The target is a DUF3846 domain-containing protein: MVRGIVIPAAGEEPLEERDFAELEDYQSAVGGWIEAVDIPSIGVTVYVNEEGLLRQLSFNSRATFLWWHEVPEVRQKAMLVGDAVVVGLPDRRDESTDVPLDIADRFTKRADWRVEIRRLGDSEWYGDDTTYRDYFEALVWAMITVSRWEVVDAARITSANPNQDVTC

The starting binder is a nanobody, numbered sequentially along its chain: EVQLVESGGGLVQPGGSLRLSCAASGFNFEFSRMSWVRQAPGKGLEWVATIWPYTNAADYVDSVKGRFTISRDNAKKSLYLQMNSLRAEDTAVYYCAKVNDLSRDFQYRGQGTLVTVSS

In silico complex, binder last:
């Protein structure tokens, strides 16, 4: 039994915590055969429909921007479509693990998130007082900002709660 | 379509070295987790090593740690296994594998390349 999170492609649908016991549970959640997309920096694997592009499944902005944020070298070179399942990285025996608790909390619980940017050649982080209650709302804004402004080297998402503070 | 082609196997004496190669096509190789697995005569498949995307961090089965090195060249879409200090128990057919899912992760593997370690 593996605890995971479903990120629906439909942006208005809330994330869903769910238990996965068998391969068929993953396949049902994505609507077909699965493909693994690893995001080691946050300790997760994301499963999507391996035929998603062929079947023209809807763009999953939350899953795609999560991937781009954590793995900048993928930005604008690949995208995730259809519903996505997030679990922990597999262990040494190639068995799925639970989504990390801090990641599950980050994605599903309301907090006060801030977006800060760093300019090329600068060591300082810049941000204002704007906060976002949903991590993915902050994430989408961060990815838009990095994509829109060439002088922006990086973005980070931080919270007022020290236990949930995330620094890239 | 996913294609994986292994090469570099052969006969080598104990203590010797070999380097296996795997040419990959038909998928986003640079973003994929890749593995080497092997099958000794009369045995089942044994996981040998995995290389993770982006950082190229590697994991190995205990019996090969310190002797084998997994690596990749994303520009050439190629996976490698450098095998040093070879032992008779390393004799097997070695397969390059694309890891796709939890229980059938070796669905995409090549034809294999035979490594024989013998005096």
């Amino acid at each position: 039994m593996v605890r995971g999170i479903v990120i629906p492609a439909a942006g208005e649908e809330p994330l869903e915590e769910r238990d996965f016991a068998e391969l068929e549970d993953y396949q049902s959640a994505v609507g077909g055969w699965i493909e693994a997309v690893d995001i080691p920096s946050i300790g997760v694997t994301v499963y999507v429909n391996e035929e998603g592009l062929l079947r023209q499944l809807s763009f999953n902005s939350r899953a795609t921007f999560l991937w781009w944020h954590e793995v900048p070298e993928v930005r604008q070179k690949a995208m995730l479509v259809g519903d996505a399942v997030v679990v922990g990285l597999p262990d040494r025996r190639d068995e799925s693990t639970d989504v990390p608790l801090d990641i599950a909390d980050r994605f599903t619980k309301r907090a006060d998130w801030r977006v800060e940017i760093r300019r090329l050649g600068d060591s300082e982080w810049y941000g204002d007082d704007t906060t976002y209650r949903d991590y993915f709302e902050a994430l989408v804004w961060a990815m838009i900002t990095v994509s829109r402004w060439e002088v922006v080297d990086a973005a980070r998402i931080t919270s007022a709660n020290p236990n949930q503070d995330v620094t890239c | 379509e996913v294609q994986l082609v292994e090469s570099g196997g052969g006969l080598v004496q104990p203590g010797g070295s070999l380097r296996l190669s795997c040419a990959a096509s038909g998928f986003n190789f640079e973003f994929s987790r890749m593995s080497w697995v092997r099958q000794a005569p009369g045995k089942g498949l044994e996981w040998v090593a995995t290389i993770w995307p982006y950082t190229n961090a590697a994991d190995y089965v205990d019996s090969v740690k310190g002797r084998f090195t997994i690596s990749r060249d994303n520009a050439k879409k190629s996976l490698y296994l450098q095998m040093n200090s070879l032992r008779a128990e390393d004799t097997a057919v070695y397969y390059c594998a694309k890891v796709n899912d939890l229980s059938r992760d070796f669905q995409y593997r090549g034809q294999g390349t035979l490594v024989t370690v013998s005096s």

All structures and binding effects here are computed predictions, not experimental measurements.

Does Gln107→Arg, in the binder's CDR3 loop, damage the interface?

Result: No, predicted binding improves greatly, and this mutant becomes the current lead. Glutamine only grazes target Trp33, whereas arginine rests against it and forms a salt bridge with target Glu50. A long, positive side chain seems well suited to this pairing of ring and acid. Binder Lys98 and Asn100 also gain contacts with target Glu35, as does binder Tyr108 with Glu50.

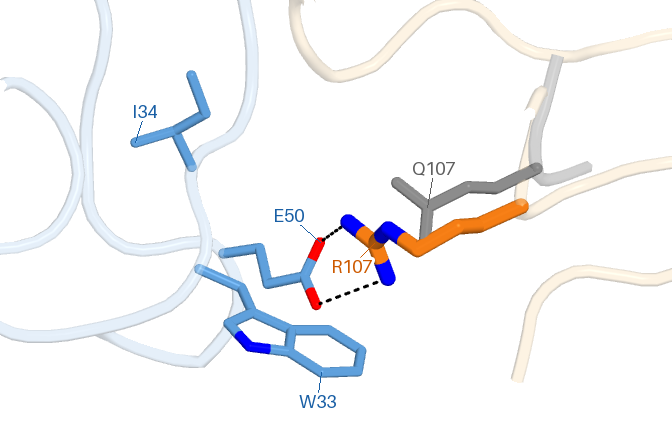
Gln107→Arg, with the old side chain gray, the new one orange, and target Trp33, Ile34 and Glu50 blue. Only one of the repeated predictions is pictured each time, with dashes for its possible hydrogen bonds; the text follows the consensus of the predictions, so the two can differ.

Is the binder worse than the current lead after Phe106→Tyr in CDR3?

Result: No, it is predicted to bind about the same. Phenylalanine brushes target Asp94, and tyrosine, with its added hydroxyl, hydrogen-bonds to it. That bond may merely replace one to water. The lead keeps phenylalanine.

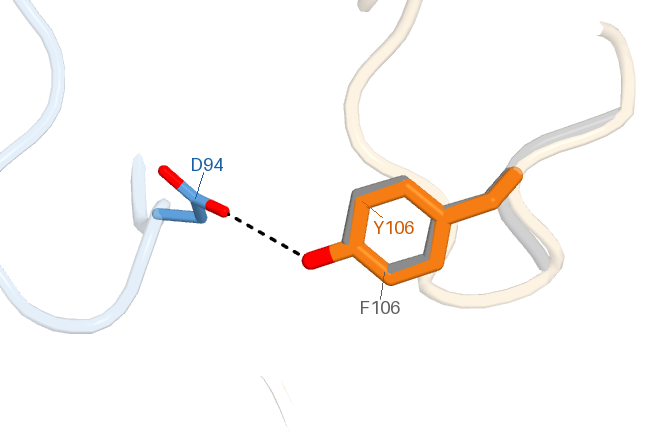
Phe106→Tyr beside target Asp94.

What is the expected outcome of Arg33→Tyr in the binder's CDR1?

Result: Binding is likely to be severely impaired relative to the current lead. Arginine pairs with target Asp38 and lies against target Pro90. The mutant cannot be placed reliably on the target, so its contacts are unknown, but neutral tyrosine cannot supply that salt bridge.

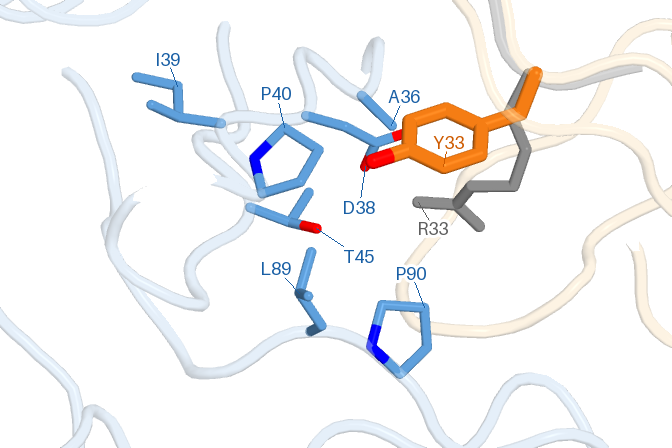
Arg33→Tyr laid onto the lead's pose, near target Asp38, Thr45 and Pro90.

Does Asn100→Phe in CDR3 make the binder a weaker or stronger partner?

Result: Weaker than the current lead, the prediction suggests. Asparagine touches target Glu35 and hydrogen-bonds to target Glu50, while its backbone pairs with that of target Ala36. Phenylalanine trades all this for packing against target Ile34, apparently a poor exchange at such a polar spot.

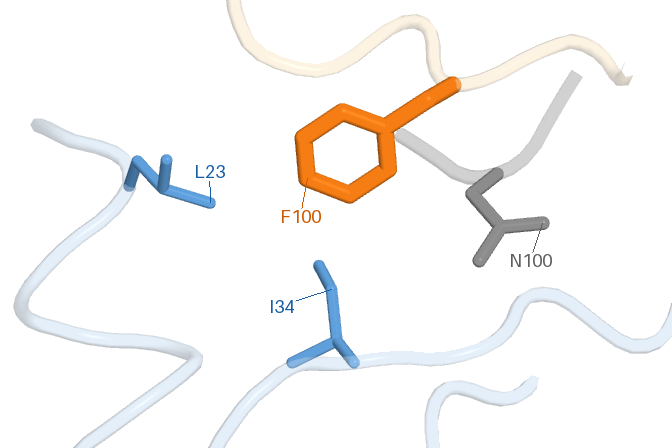
Asn100→Phe near target Leu23 and Ile34, with the old binder laid onto the new pose.

Does Tyr54→Asn, in the binder's CDR2, harm the interface?

Result: Yes, predicted binding suffers badly. Tyrosine nestles against the target's Pro40 and Val71 and hydrogen-bonds to its Trp67 and the backbone of its Asp38. No dependable bound structure emerges for the mutant. Asparagine is probably too small to do both jobs.

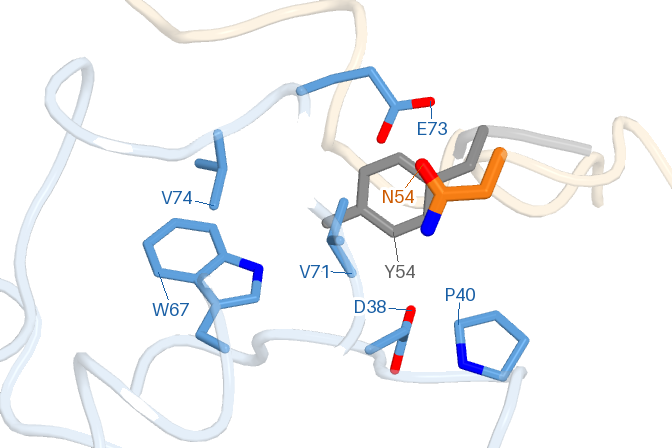
Tyr54→Asn among target Asp38, Pro40, Trp67 and Val71.

Does Pro53→Asn, next door in CDR2, leave the binder worse than the current lead?

Result: Yes, it is predicted to bind far worse. Proline only skims target Asp38, and the mutant's placement is uncertain, so contacts do not explain the drop. Proline's rigid ring may hold the neighboring binder residues Trp52 and Tyr54 in position.

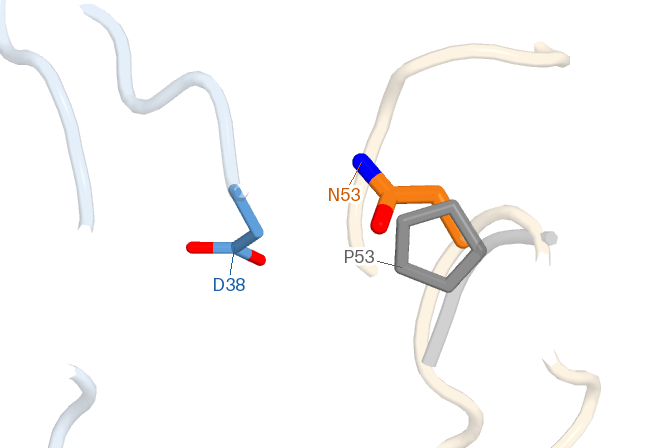
Pro53→Asn beside target Asp38.

What should we expect from Leu102→Val in the binder's CDR3?

Result: Computed binding is comparable to that of the current lead, which stays unchanged. Leucine sits against target Tyr26 and Tyr47. Valine keeps both contacts and adds target Leu23, suggesting that this patch also accepts a smaller hydrophobic side chain.

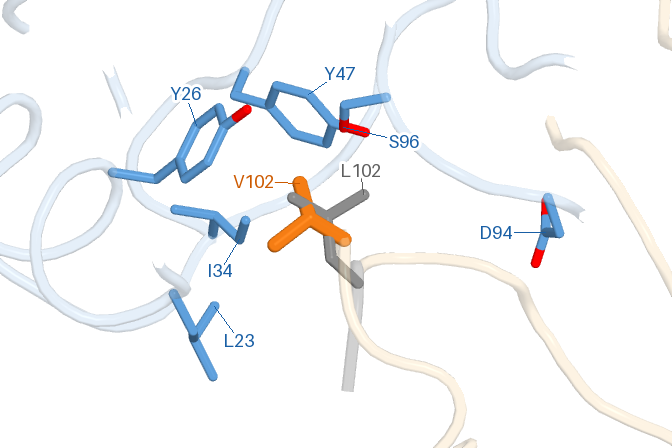
Leu102→Val near target Leu23, Tyr26 and Tyr47.

Is the binder a weaker or stronger partner with Leu102→Pro at the same position?

Result: Stronger, by prediction, and it becomes the current lead, carrying Arg107 along. Proline meets the same target tyrosines as leucine. Elsewhere, binder Arg33 and Pro53 settle against target Asp38, and binder Tyr54 against target Glu73, while some contacts disappear, including the salt bridge from binder Lys98 to target Glu35. Since valine brings no gain, the benefit may come from shaping the loop rather than shrinking the side chain.

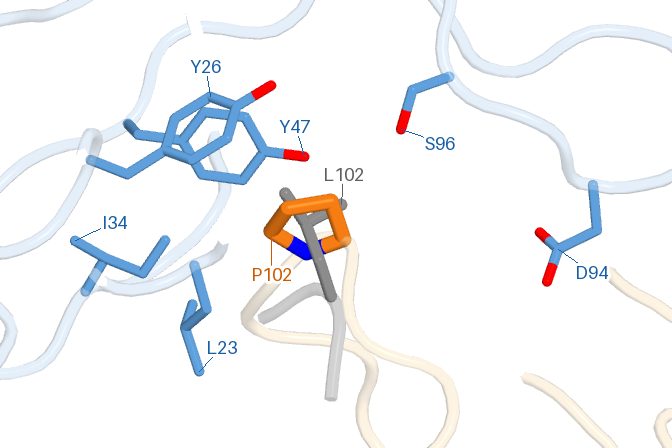
Leu102→Pro near target Leu23, Tyr26 and Tyr47.

Does Asn100→Ser in the binder's CDR3 damage the interface?

Result: Yes, binding is expected to suffer. Serine preserves the backbone hydrogen bond with target Ala36 but loses asparagine's contacts with target Glu35 and Glu50. Phenylalanine loses those too, which suggests that asparagine's reach and polarity both matter.

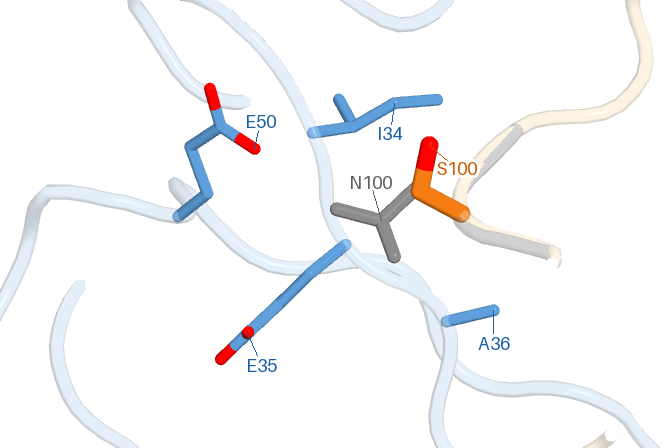
Asn100→Ser with target Ile34, Glu35, Ala36 and Glu50.

Is the binder worse than the current lead after Arg104→His in CDR3?

Result: No, modelled binding is about the same. Arginine forms salt bridges with target Asp94 and Glu95. Histidine gives these up but keeps a hydrogen bond to the Asp94 backbone, adding packing and another hydrogen bond to that residue, which may compensate. The lead retains arginine.

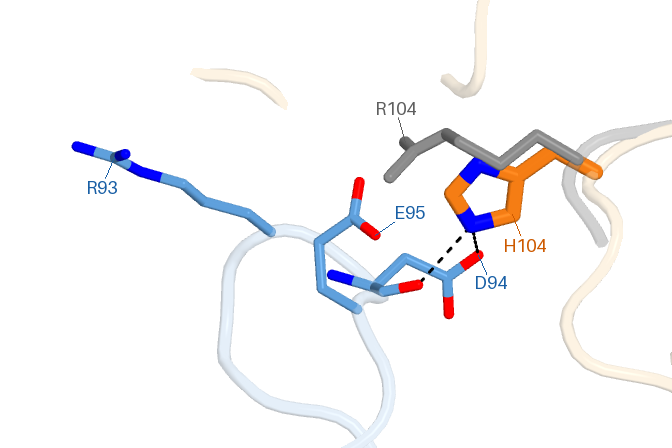
Arg104→His with target Arg93, Asp94 and Glu95.

How is Trp52→Val, in the binder's CDR2, expected to compare with the current lead?

Result: Predicted binding is impaired. Tryptophan spreads across target Asp38, Leu89 and Pro90, while valine makes no lasting contact, presumably because it is too short. The salt bridge from binder Lys98 to target Glu35 returns, but does not appear to make up the loss.

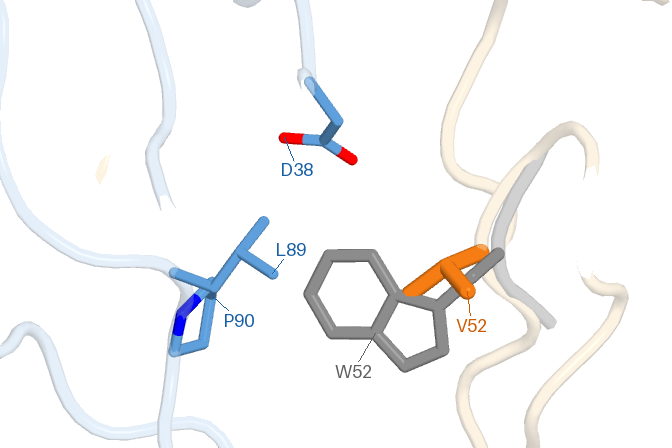
Trp52→Val with target Asp38, Leu89 and Pro90.

Does Arg33→Leu in CDR1 give a weaker or stronger binder?

Result: Much weaker, according to the prediction. In the current lead, arginine has a salt bridge to target Asp38, a hydrogen bond to target Thr45 and contact with target Pro90. Leucine, like tyrosine, yields no trustworthy complex, suggesting that bulk cannot stand in for arginine's charged tip.

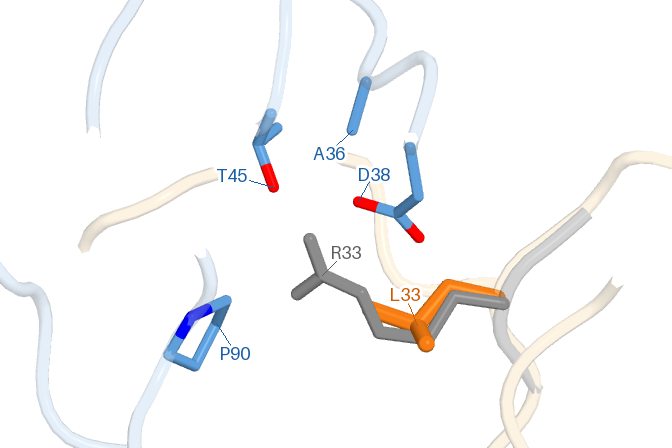
Arg33→Leu laid onto the lead's pose, with target Ala36, Asp38, Thr45 and Pro90.

Would Trp52→Asn in the binder's CDR2 hurt the interface?

Result: Yes, computed binding declines. Asparagine loses tryptophan's packing and only brushes target Pro40. Binder Pro53 and Tyr54 shed contacts too, although binder Thr50 gains a hydrogen bond to target Asp94. With both a small polar and a small hydrophobic substitution falling short, the broad ring seems to be what counts.

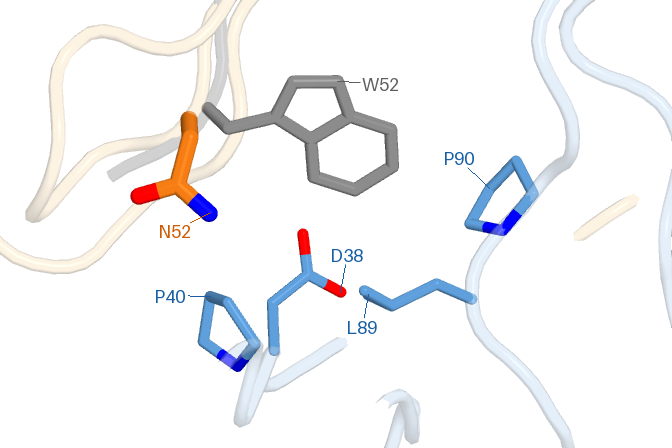
Trp52→Asn with target Asp38, Pro40, Leu89 and Pro90.

Does Pro53→Tyr in CDR2 make the binder worse than the current lead?

Result: Yes, it is predicted to bind far worse. Tyrosine keeps proline's contact with target Asp38 and adds hydrogen bonds to that residue's backbone and to target Trp67. However, binder Tyr54 loses its hold on target Trp67 and Pro40, and binder Phe31 loses target Lys77. As with asparagine, removing proline may disturb the loop's shape.

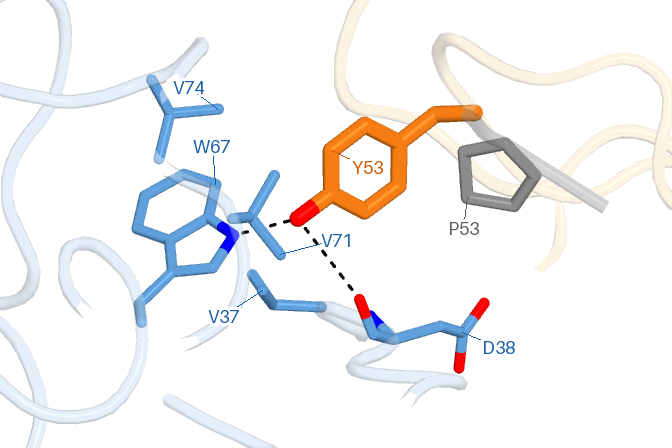
Pro53→Tyr near target Asp38, Trp67 and Val71.

What is the expected outcome of Ser103→Gly in the binder's CDR3?

Result: Predicted binding improves on the current lead, and the substitution is kept. Serine makes only glancing contact with target Leu23, whereas glycine forms a backbone-to-backbone hydrogen bond with target Asp94, perhaps because it can adopt angles that serine finds costly. The contacts lost with Leu102→Pro return, including binder Lys98 to target Glu35, while the packing gained then disappears.

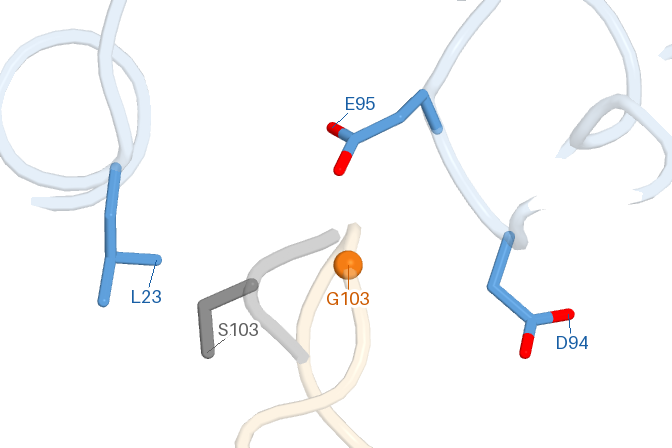
Ser103→Gly with target Leu23, Asp94 and Glu95.

The best design overall combines Gln107→Arg, Leu102→Pro and Ser103→Gly, and is predicted to bind far better than the start, with a confidently modelled interface: EVQLVESGGGLVQPGGSLRLSCAASGFNFEFSRMSWVRQAPGKGLEWVATIWPYTNAADYVDSVKGRFTISRDNAKKSLYLQMNSLRAEDTAVYYCAKVNDPGRDFRYRGQGTLVTVSS

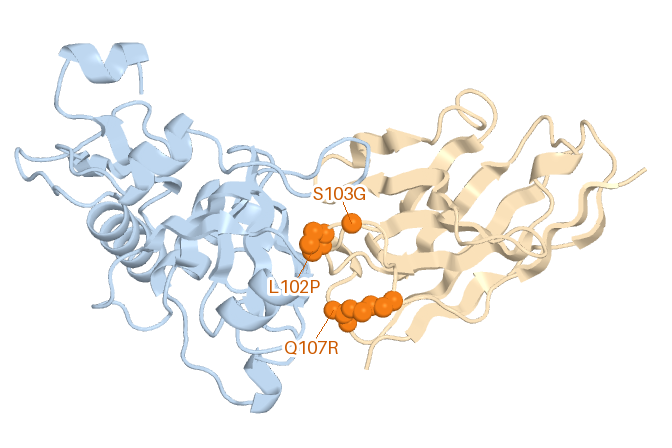
The final complex, with the target pale blue, the binder pale orange and the side chains that differ from the start as orange spheres.

So what does this target want? In the binder's CDR1 and CDR2, the predictions favor positive Arg33 facing target Asp38, broad Trp52 over target Leu89 and Pro90, and Tyr54 supplying both packing and hydrogen bonds, with rigid Pro53 between the two rings. Binder Phe31 also covers target Trp67 and Val74, though no mutant tests it.

In the binder's CDR3, they favor polar Asn100 and positive Arg107 toward target Glu50, a nonpolar residue at 102 against target Tyr26 and Tyr47, preferably proline, and glycine at 103. Binder positions 104 and 106 tolerate histidine and tyrosine, respectively.

The predictions argue against removing the binder's charge at 33, shrinking its rings at 52 and 54, or replacing its Pro53 or Asn100. They also give no reason to chase an extra hydrogen bond for its own sake, especially when it costs a neighbor its contacts.